# Side-chain changes in a nanobody modelled against a SPOR domain-containing protein

The target was a SPOR domain-containing protein from a Cytophagales bacterium.

Target sequence: MPTTTGYEYQRGGHPFELRTGHHVVVAVFATYEGAERYTARLNYNGYPAAKFGYLSVREQYYVYISYSADDVGQARTERDRVRRINRDQFSKAWVLSVVDRE

Starting nanobody, numbered sequentially along the chain: QVQLQESGGGTVQPGGSLKLSCSAAPEFLSSMDLVGWFRQAPGQEREFVAGILLKGGTTYYADSVKGRFTISRDNAMNAVYLQMNSVKAEDTAVYYCAAFKLRSGESASDANKYWGQGTQVTVSS

Predicted complex (target, then binder):
């Protein structure tokens, strides 16, 4: 059963691994190409800072439109903002937190 | 124009072996951080197979190929290889090599990327 704070994962060692920190995720893909294509579409359509990365623990690629290294509160504020202003695409945006193993 | 050249593809029986090569000009590879192999089966999206950091030589593998495939680099030949052992039908795909110039602290989507043309591997009995 997921919670709003239950999306915290340890960082793996994949070359495309997500950075430590907090990501406002808007889509998830099983493949590199799927994530890359969706991110490029976002970059062209109003979200030039959108990026993607891999999470080894879940074996999936995550597309995010915002990143905060240290401030989960900033990530949550940005999540709520994009949910409000782009309900068609981002009504289900969430914060994914990646932490170092130690 | 074309920075990376794959070779070594072909037909192989299940359980067999095949070695793929990705070659490039010396000055091109020395400017890159990572070489990876990806594959694309018919009707599927391109997926990561294996990668090697050109500085230090650390290697990475998709779970589906661990223990069967080995990525390696030959500095003298300016090449990166994918040794494919114990091949299975599901390994049938076009295999692409790609080189990445990674920015410090950035995600894969920020890397400068260069793709080869691809080489077909077919596993059939």
């Amino acid at each position: 059963m997921p919670t709003t704070t239950g999306y915290e994962y340890q960082r793996g060692g994949h070359p495309f691994e997500l950075r430590t920190g907090h990501h406002v995720v808007v889509a998830v893909f099983a493949t590199y190409e799927g994530a890359e294509r969706y991110t490029a579409r976002l970059n062209y359509n109003g979200y030039p800072a959108a990026k993607f990365g891999y999470l080894s623990v879940r074996e999936q690629y995550y597309v995010y439109i915002s990143y905060s290294a240290d401030d989960v509160g900033q990530a949550r504020t940005e999540r709520d903002r994009v949910r409000r202003i782009n309900r068609d695409q981002f009504s289900k945006a969430w914060v994914l937190s990646v932490v170092d193993r130690e | 124009q074309v920075q990376l050249q794959e070779s070594g593809g072909g037909t192989v029986q299940p359980g067999g072996s095949l070695k793929l090569s990705c070659s490039a000009a010396p000055e091109f590879l020395s400017s890159m951080d990572l070489v990876g192999w990806f594959r694309q089966a018919p009707g599927q999206e391109r997926e990561f197979v294996a990668g090697i950091l050109l500085k230090g030589g650390t290697t990475y593998y998709a779970d589906s190929v661990k223990g069967r495939f080995t990525i390696s680099r030959d500095n003298a030949m300016n090449a990166v290889y994918l040794q494919m052992n114990s091949v299975k039908a599901e390994d049938t795909a076009v295999y692409y090599c790609a080189a990445f110039k990674l920015r410090s602290g950035e995600s894969a989507s920020d890397a400068n990327k260069y793709w080869g043309q691809g080489t077909q591997v077919t596993v059939s009995s």

All structures and binding effects described here were inferred by computation, and none was observed experimentally.

## 1. Phe100Trp

The predicted effect of Phe100Trp, in the binder's CDR3, was a decrease in binding relative to the starting design, the initial reference. Neither sequence could be placed reliably on the target, so no contact explained the cost of the larger aromatic ring. The change was dropped.

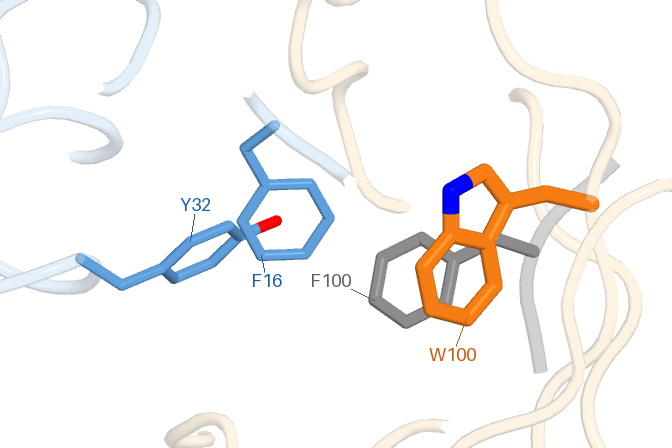
Phe100Trp with target Phe16 and Tyr32; in close-ups the old side chain is gray, the new one orange and target residues blue. In every panel, a dashed line is a polar contact in that particular model; the discussion ignores those that don't recur across predictions.

## 2. Ser107Asp

With Ser107Asp in CDR3, the modelled grip on the target was about as tight as before. Exchanging a hydroxyl for a negatively charged carboxylate left the binder's position uncertain, and the reference was retained.

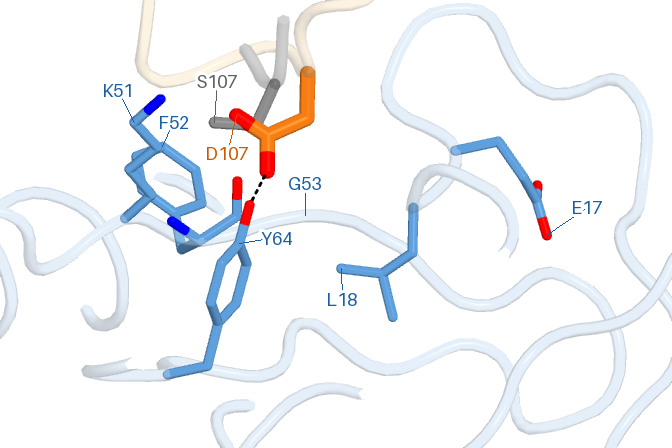
Ser107Asp with target residues including Leu18, Lys51, Phe52 and Tyr64.

## 3. Tyr60Arg and Phe100Leu

The binder with Tyr60Arg in CDR2 and Phe100Leu in CDR3 was expected to bind less avidly than the reference. Both changes removed an aromatic ring, and one added positive charge. No dependable complex emerged, their effects could not be separated, and neither was kept.

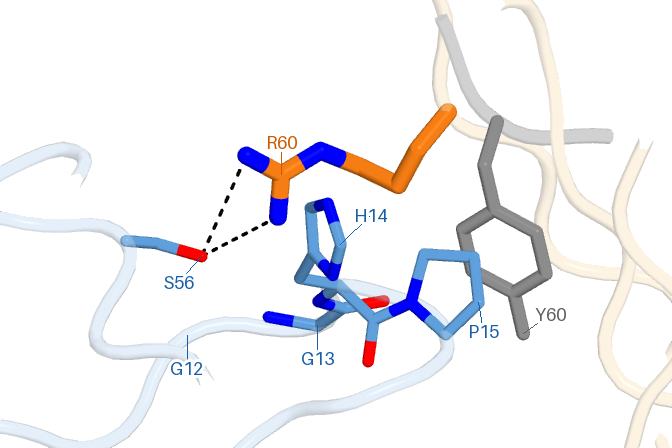
Tyr60Arg with target residues including Gly13, His14 and Pro15.

## 4. Phe100Gln and Glu106Asp

With Phe100Gln and Glu106Asp in CDR3, the binder was predicted to underperform the reference. The first change made a hydrophobic position polar, while the second shortened an acidic side chain. The binding mode remained unresolved, and the pair was discarded.

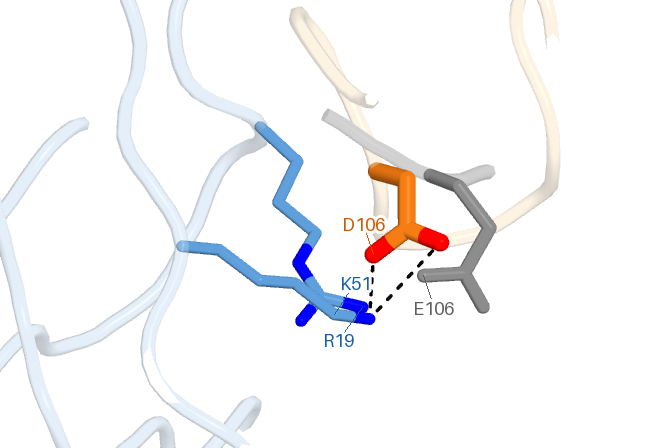
Glu106Asp with target Arg19 and Lys51.

## 5. Phe100Leu and Lys113Thr

According to the model, Phe100Leu with Lys113Thr probably lowered affinity. This variant took both a ring and a positive charge out of CDR3. Without a credible placement on the target, the loss could not be traced to either, and the reference stood.

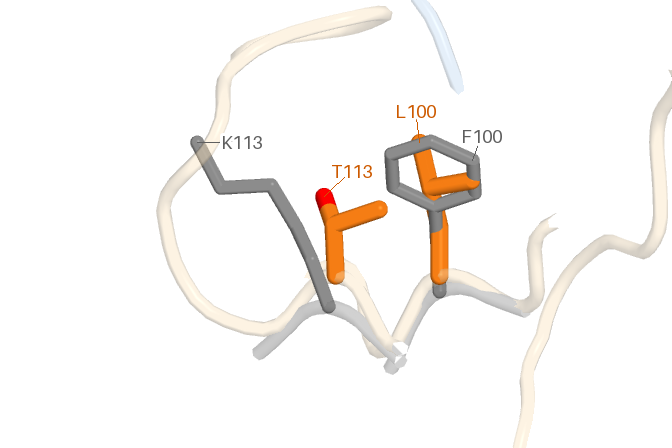
Phe100Leu and Lys113Thr, with the old binder laid onto the new pose and no target residue near enough to be drawn.

## 6. Phe100Tyr

In a word, the prediction for Phe100Tyr was worse. Tyrosine differs from phenylalanine only by a hydroxyl, so together with Phe100Trp this suggested that aromatic character alone was not enough at this CDR3 position. No reliable contacts were available to show why, and phenylalanine stayed.

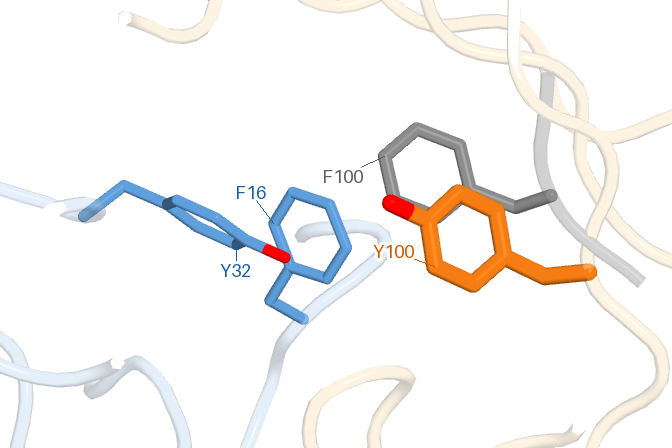
Phe100Tyr with target Phe16 and Tyr32.

## 7. Tyr60Gln and Phe100Met

For Tyr60Gln in CDR2 with Phe100Met in CDR3, the computed change in binding was a decrease. These flexible replacements for rings gave no well-defined complex and were not kept. Every variant lacking the binder's Phe100 had fared worse, although only tryptophan and tyrosine had been tested alone.

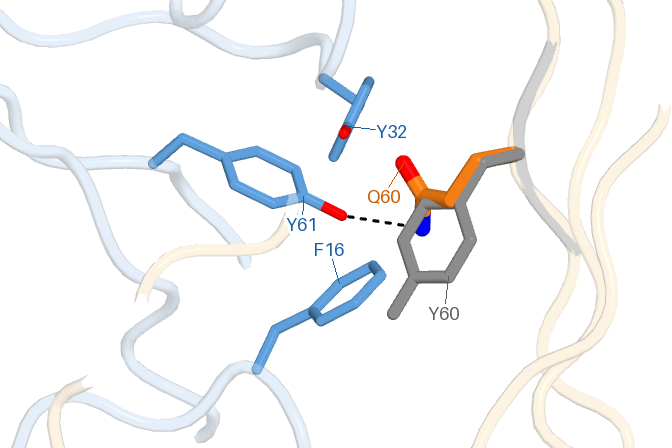
Tyr60Gln with target Phe16, Tyr32 and Tyr61, the old binder laid onto the new pose.

## 8. Leu34Ile

The Leu34Ile variant's predicted hold on the target was no tighter or looser than the reference's. Moving the branch point of this CDR1 side chain preserved its size and hydrophobicity, and the binder's orientation remained uncertain. Leucine was retained.

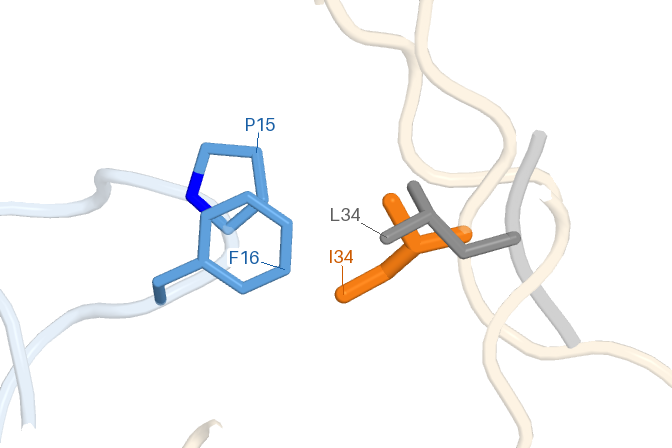
Leu34Ile with target Pro15 and Phe16.

## 9. Leu34Met

The binder with Leu34Met was expected to bind about as avidly as the reference. Like isoleucine, unbranched methionine kept this CDR1 position nonpolar without settling the binder on the target. The starting design remained the reference.

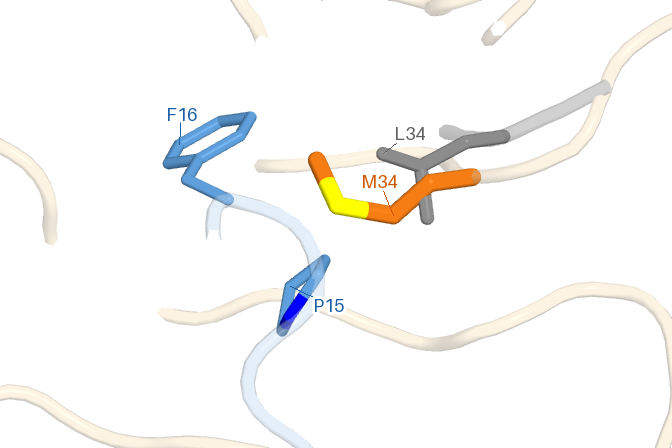
Leu34Met with target Pro15 and Phe16.

## 10. Ala108Val

With Ala108Val in CDR3, the binder was predicted to outbind the reference by a wide margin. A well-defined complex appeared for the first time, with the binder's Val108 resting against target Phe16, in a loop, and Phe52, in a strand. Valine's two additional methyl groups plausibly supplied enough nonpolar surface to engage both rings and anchor CDR3. This variant became the reference.

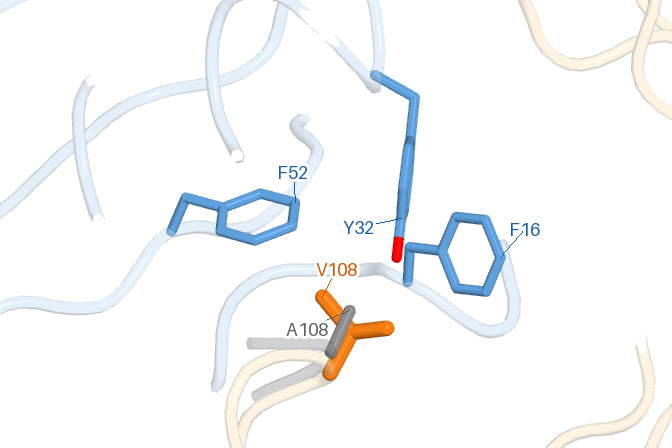
Ala108Val with target Phe16, Tyr32 and Phe52.

## 11. Asn112Pro

By the model's estimate, Asn112Pro in CDR3 probably raised affinity. Neither asparagine nor proline touched the target consistently, but contacts appeared elsewhere. The binder's Glu47 lay against target Thr31, while its Phe100 packed against target Tyr32 and its Lys113 hydrogen-bonded to the same tyrosine. Proline restricts the backbone and may have held the loop in a shape that presented its neighbours better. The change was carried forward with Val108.

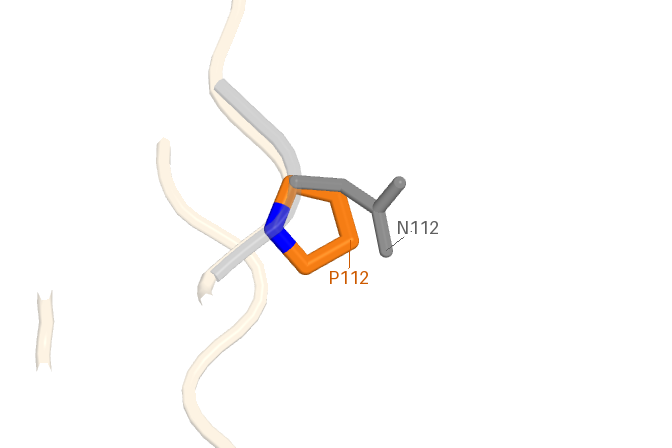
Asn112Pro, with no target residue close enough to be drawn.

## 12. Ser109Gly

The computed verdict on Ser109Gly, in CDR3, was much worse. In the reference, the binder's Ser109 sat against target Lys51 and Phe52 and hydrogen-bonded to the Phe52 backbone. With glycine, the binder no longer had a reliable placement. Losing the hydroxyl and loosening the loop could both have contributed, and serine was kept.

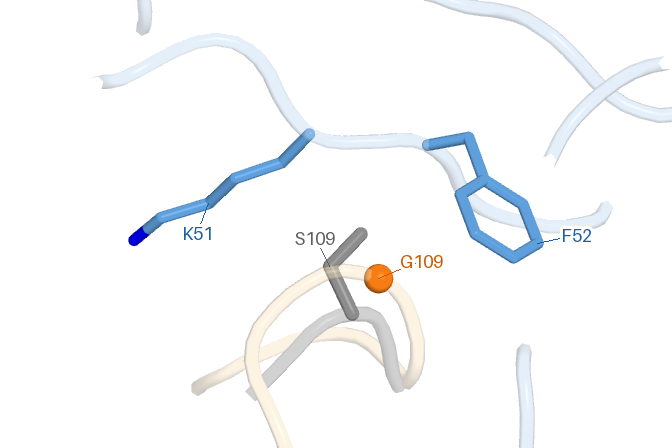
Ser109Gly with target Lys51 and Phe52.

## 13. Leu34Glu

The predicted effect of Leu34Glu in CDR1 was a large decrease in binding. The binder's Leu34 had packed against target Pro15 and Phe16, whereas the glutamate variant yielded no trustworthy complex. A carboxylate would probably shed water against these nonpolar rings without finding a compensating partner. That reading also fitted the earlier tolerance of isoleucine and methionine, although those were tested before the complex was defined. The change was rejected.

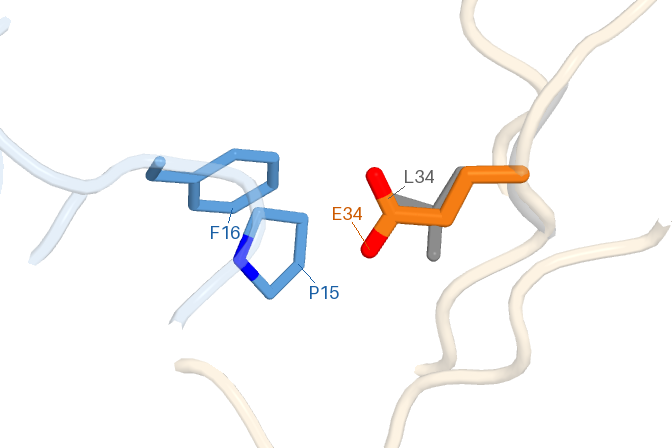
Leu34Glu with target Pro15 and Phe16, the variant laid onto the earlier design's pose.

## 14. Ser109Asp

With Ser109Asp in CDR3, the modelled grip was far looser than before. Serine's contacts with target Lys51 and Phe52 gave way to an unresolved binding mode, even though aspartate might have paired with the lysine. Aspartate is larger and, unlike serine, cannot normally donate a side-chain hydrogen bond. Taken with the glycine result, this suggested a need for a small, neutral hydroxyl beside the target strand. The reference was unchanged.

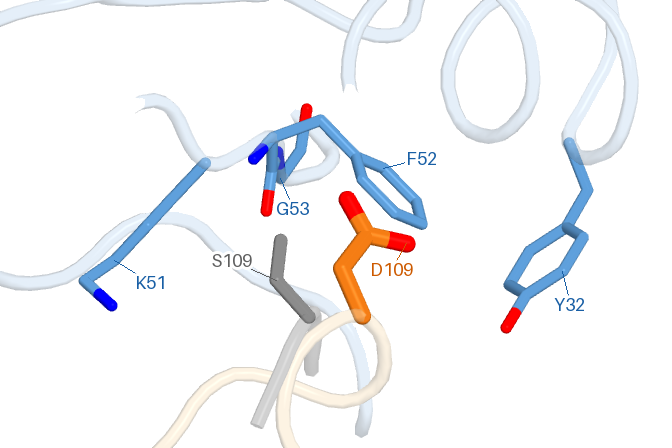
Ser109Asp with target Tyr32, Lys51, Phe52 and Gly53, the variant laid onto the earlier design's pose.

## 15. Leu34Lys and Ser109Asp

The binder with Leu34Lys in CDR1 and Ser109Asp in CDR3 was expected to bind much less avidly than the reference. Charges replaced both the leucine on target Pro15 and Phe16 and the serine on target Lys51 and Phe52, and no convincing complex remained. Because Ser109Asp alone had caused a large loss, the variant said little about lysine except that it offered no rescue. Both changes were dropped.

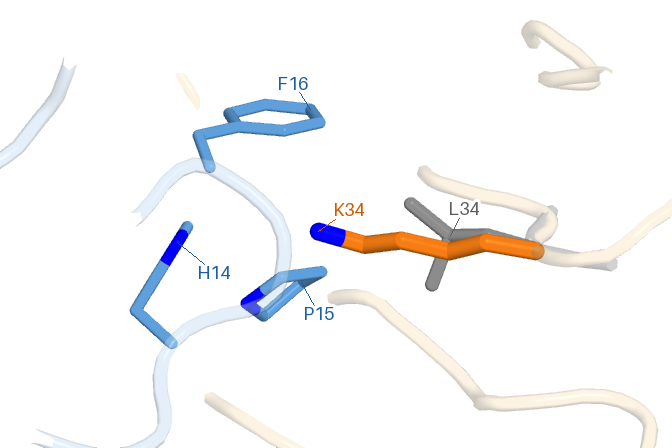
Leu34Lys with target His14, Pro15 and Phe16, the variant laid onto the earlier design's pose.

## 16. Gly56Asp and Tyr60Thr

With Gly56Asp and Tyr60Thr in CDR2, the binder was predicted to outperform the reference. Binder position 56 made no persistent target contact as either residue, and Thr60 lay against target His14 and Pro15 just as Tyr60 had. The contacts therefore did not explain the gain. The compact threonine may have fitted this target loop better, or aspartate may have influenced the shape of CDR2, but neither was tested alone. The variant became the reference.

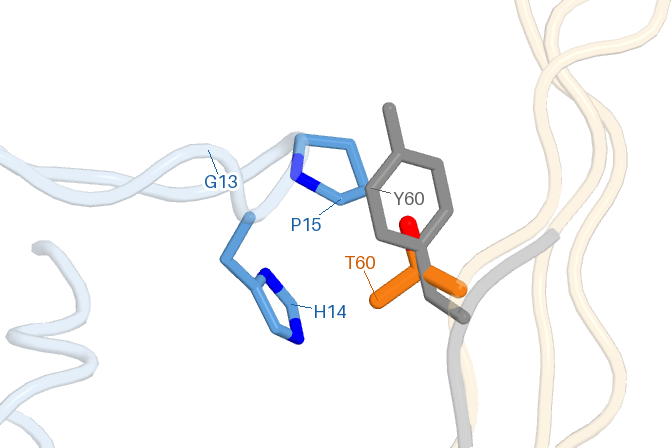
Tyr60Thr with target Gly13, His14 and Pro15.

## 17. Thr60Tyr and Ser107Asp

According to the model, Thr60Tyr in CDR2 with Ser107Asp in CDR3 probably lowered affinity sharply. The restored tyrosine still met target His14 and Pro15. The binder's Asp107 gave up serine's hydrogen bond to the target Phe52 backbone and instead packed against target Leu18 and Tyr64. It also hydrogen-bonded to Tyr64 and to the backbone of target Arg19, and formed a salt bridge with that arginine.

Elsewhere, the backbone of binder Gly105 bonded to target Arg19 and binder Val108 reached target Tyr32, but binder Leu102 came away from target Phe16. CDR3 seemed to have traded its original anchoring for polar contacts, which must repay the cost of displacing water. The blame could not be assigned, however, since position 60 also changed and Ser107Asp had been neutral in the poorly defined starting complex. Neither change was kept.

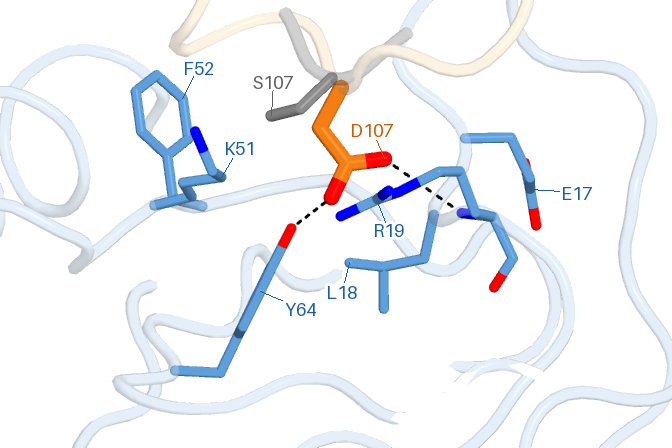
Ser107Asp with target residues including Leu18, Arg19, Phe52 and Tyr64.

## 18. Leu102Lys and Ser107Arg

Summed up briefly, the prediction for Leu102Lys with Ser107Arg, both in CDR3, was far worse. The binder's Leu102 had rested on target Phe16 and its Ser107 had bonded to the target Phe52 backbone, but the variant could not be positioned with confidence. Long cationic side chains may have fitted these sites poorly or been repelled by target Arg19 and Lys51. Their separate effects were unknown, and the reference stood.

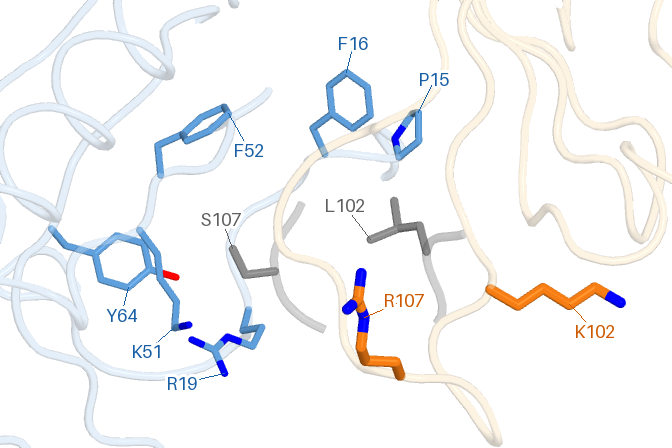
Ser107Arg and Leu102Lys with target residues including Phe16, Arg19, Lys51 and Phe52, the variant laid onto the earlier design's pose.

## 19. Lys55Arg

For Lys55Arg in CDR2, the computed change in binding was essentially none. Neither side chain engaged the target steadily, and the positive charge was conserved, which probably accounted for the indifference. Lysine was retained.

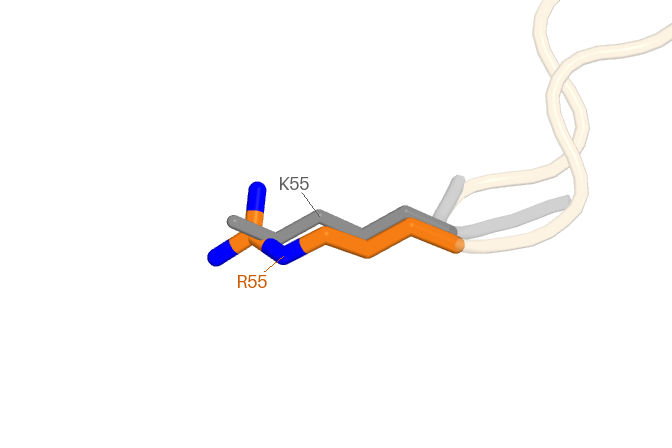
Lys55Arg, with no target residue near enough to be drawn.

## The final design and the target's preferences

The best design overall was variant 16, carrying Gly56Asp, Tyr60Thr, Ala108Val and Asn112Pro. It had a confidently modelled interface and was predicted to bind far better than the starting design.

Final sequence: QVQLQESGGGTVQPGGSLKLSCSAAPEFLSSMDLVGWFRQAPGQEREFVAGILLKDGTTTYADSVKGRFTISRDNAMNAVYLQMNSVKAEDTAVYYCAAFKLRSGESVSDAPKYWGQGTQVTVSS

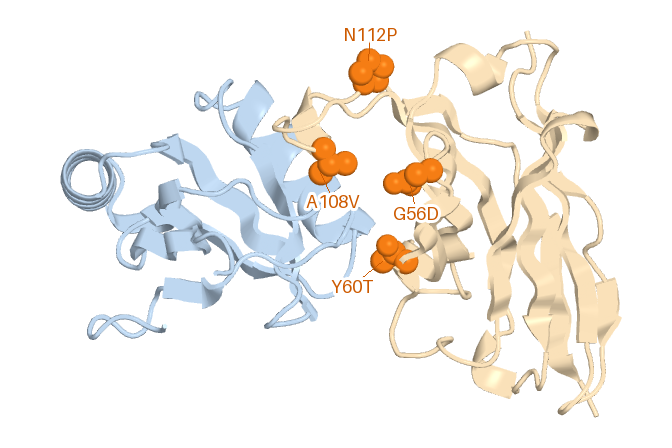
The whole final complex, with the target pale blue, the binder pale orange and side chains that differ from the start shown as orange spheres.

The predictions favored a nonpolar cluster around target Phe16, supplied by the binder's Leu34, Phe100, Leu102 and Val108 and by framework Phe38 and Phe48. Valine at 108, which also reached target Phe52, gave the only large single-step gain. Along the target's Lys51 and Phe52 strand, they favored small hydroxyl side chains: binder Ser107 and Ser109 both hydrogen-bonded to the Phe52 backbone, while binder Asp110 formed a salt bridge with Lys51. In the binder's loops, they also favored proline at 112, away from direct contact, and the pairing of Asp56 with Thr60, the latter lying against target His14 and Pro15.

The target's helix drew on both CDR3 and the framework. Binder Phe38 and Trp115 packed against target Tyr32, and binder Lys113 hydrogen-bonded to that tyrosine and paired with target Glu36. Binder Gln40 and the Arg46 backbone bonded to target Glu33, and binder Glu45 to the adjoining Thr31. These framework positions were never varied, including binder Asp63, which lay close to the like-charged target Glu59.

The predictions argued against glutamate at binder position 34, glycine or aspartate at 109 and, on evidence from before the complex was defined, replacement of Phe100. Charges at binder positions 102 and 107 were also disfavored, but only in paired changes. Overall, they favored hydrophobic side chains on the target's Phe16 and serines along its strand, and new polar contacts were no guarantee of better predicted binding.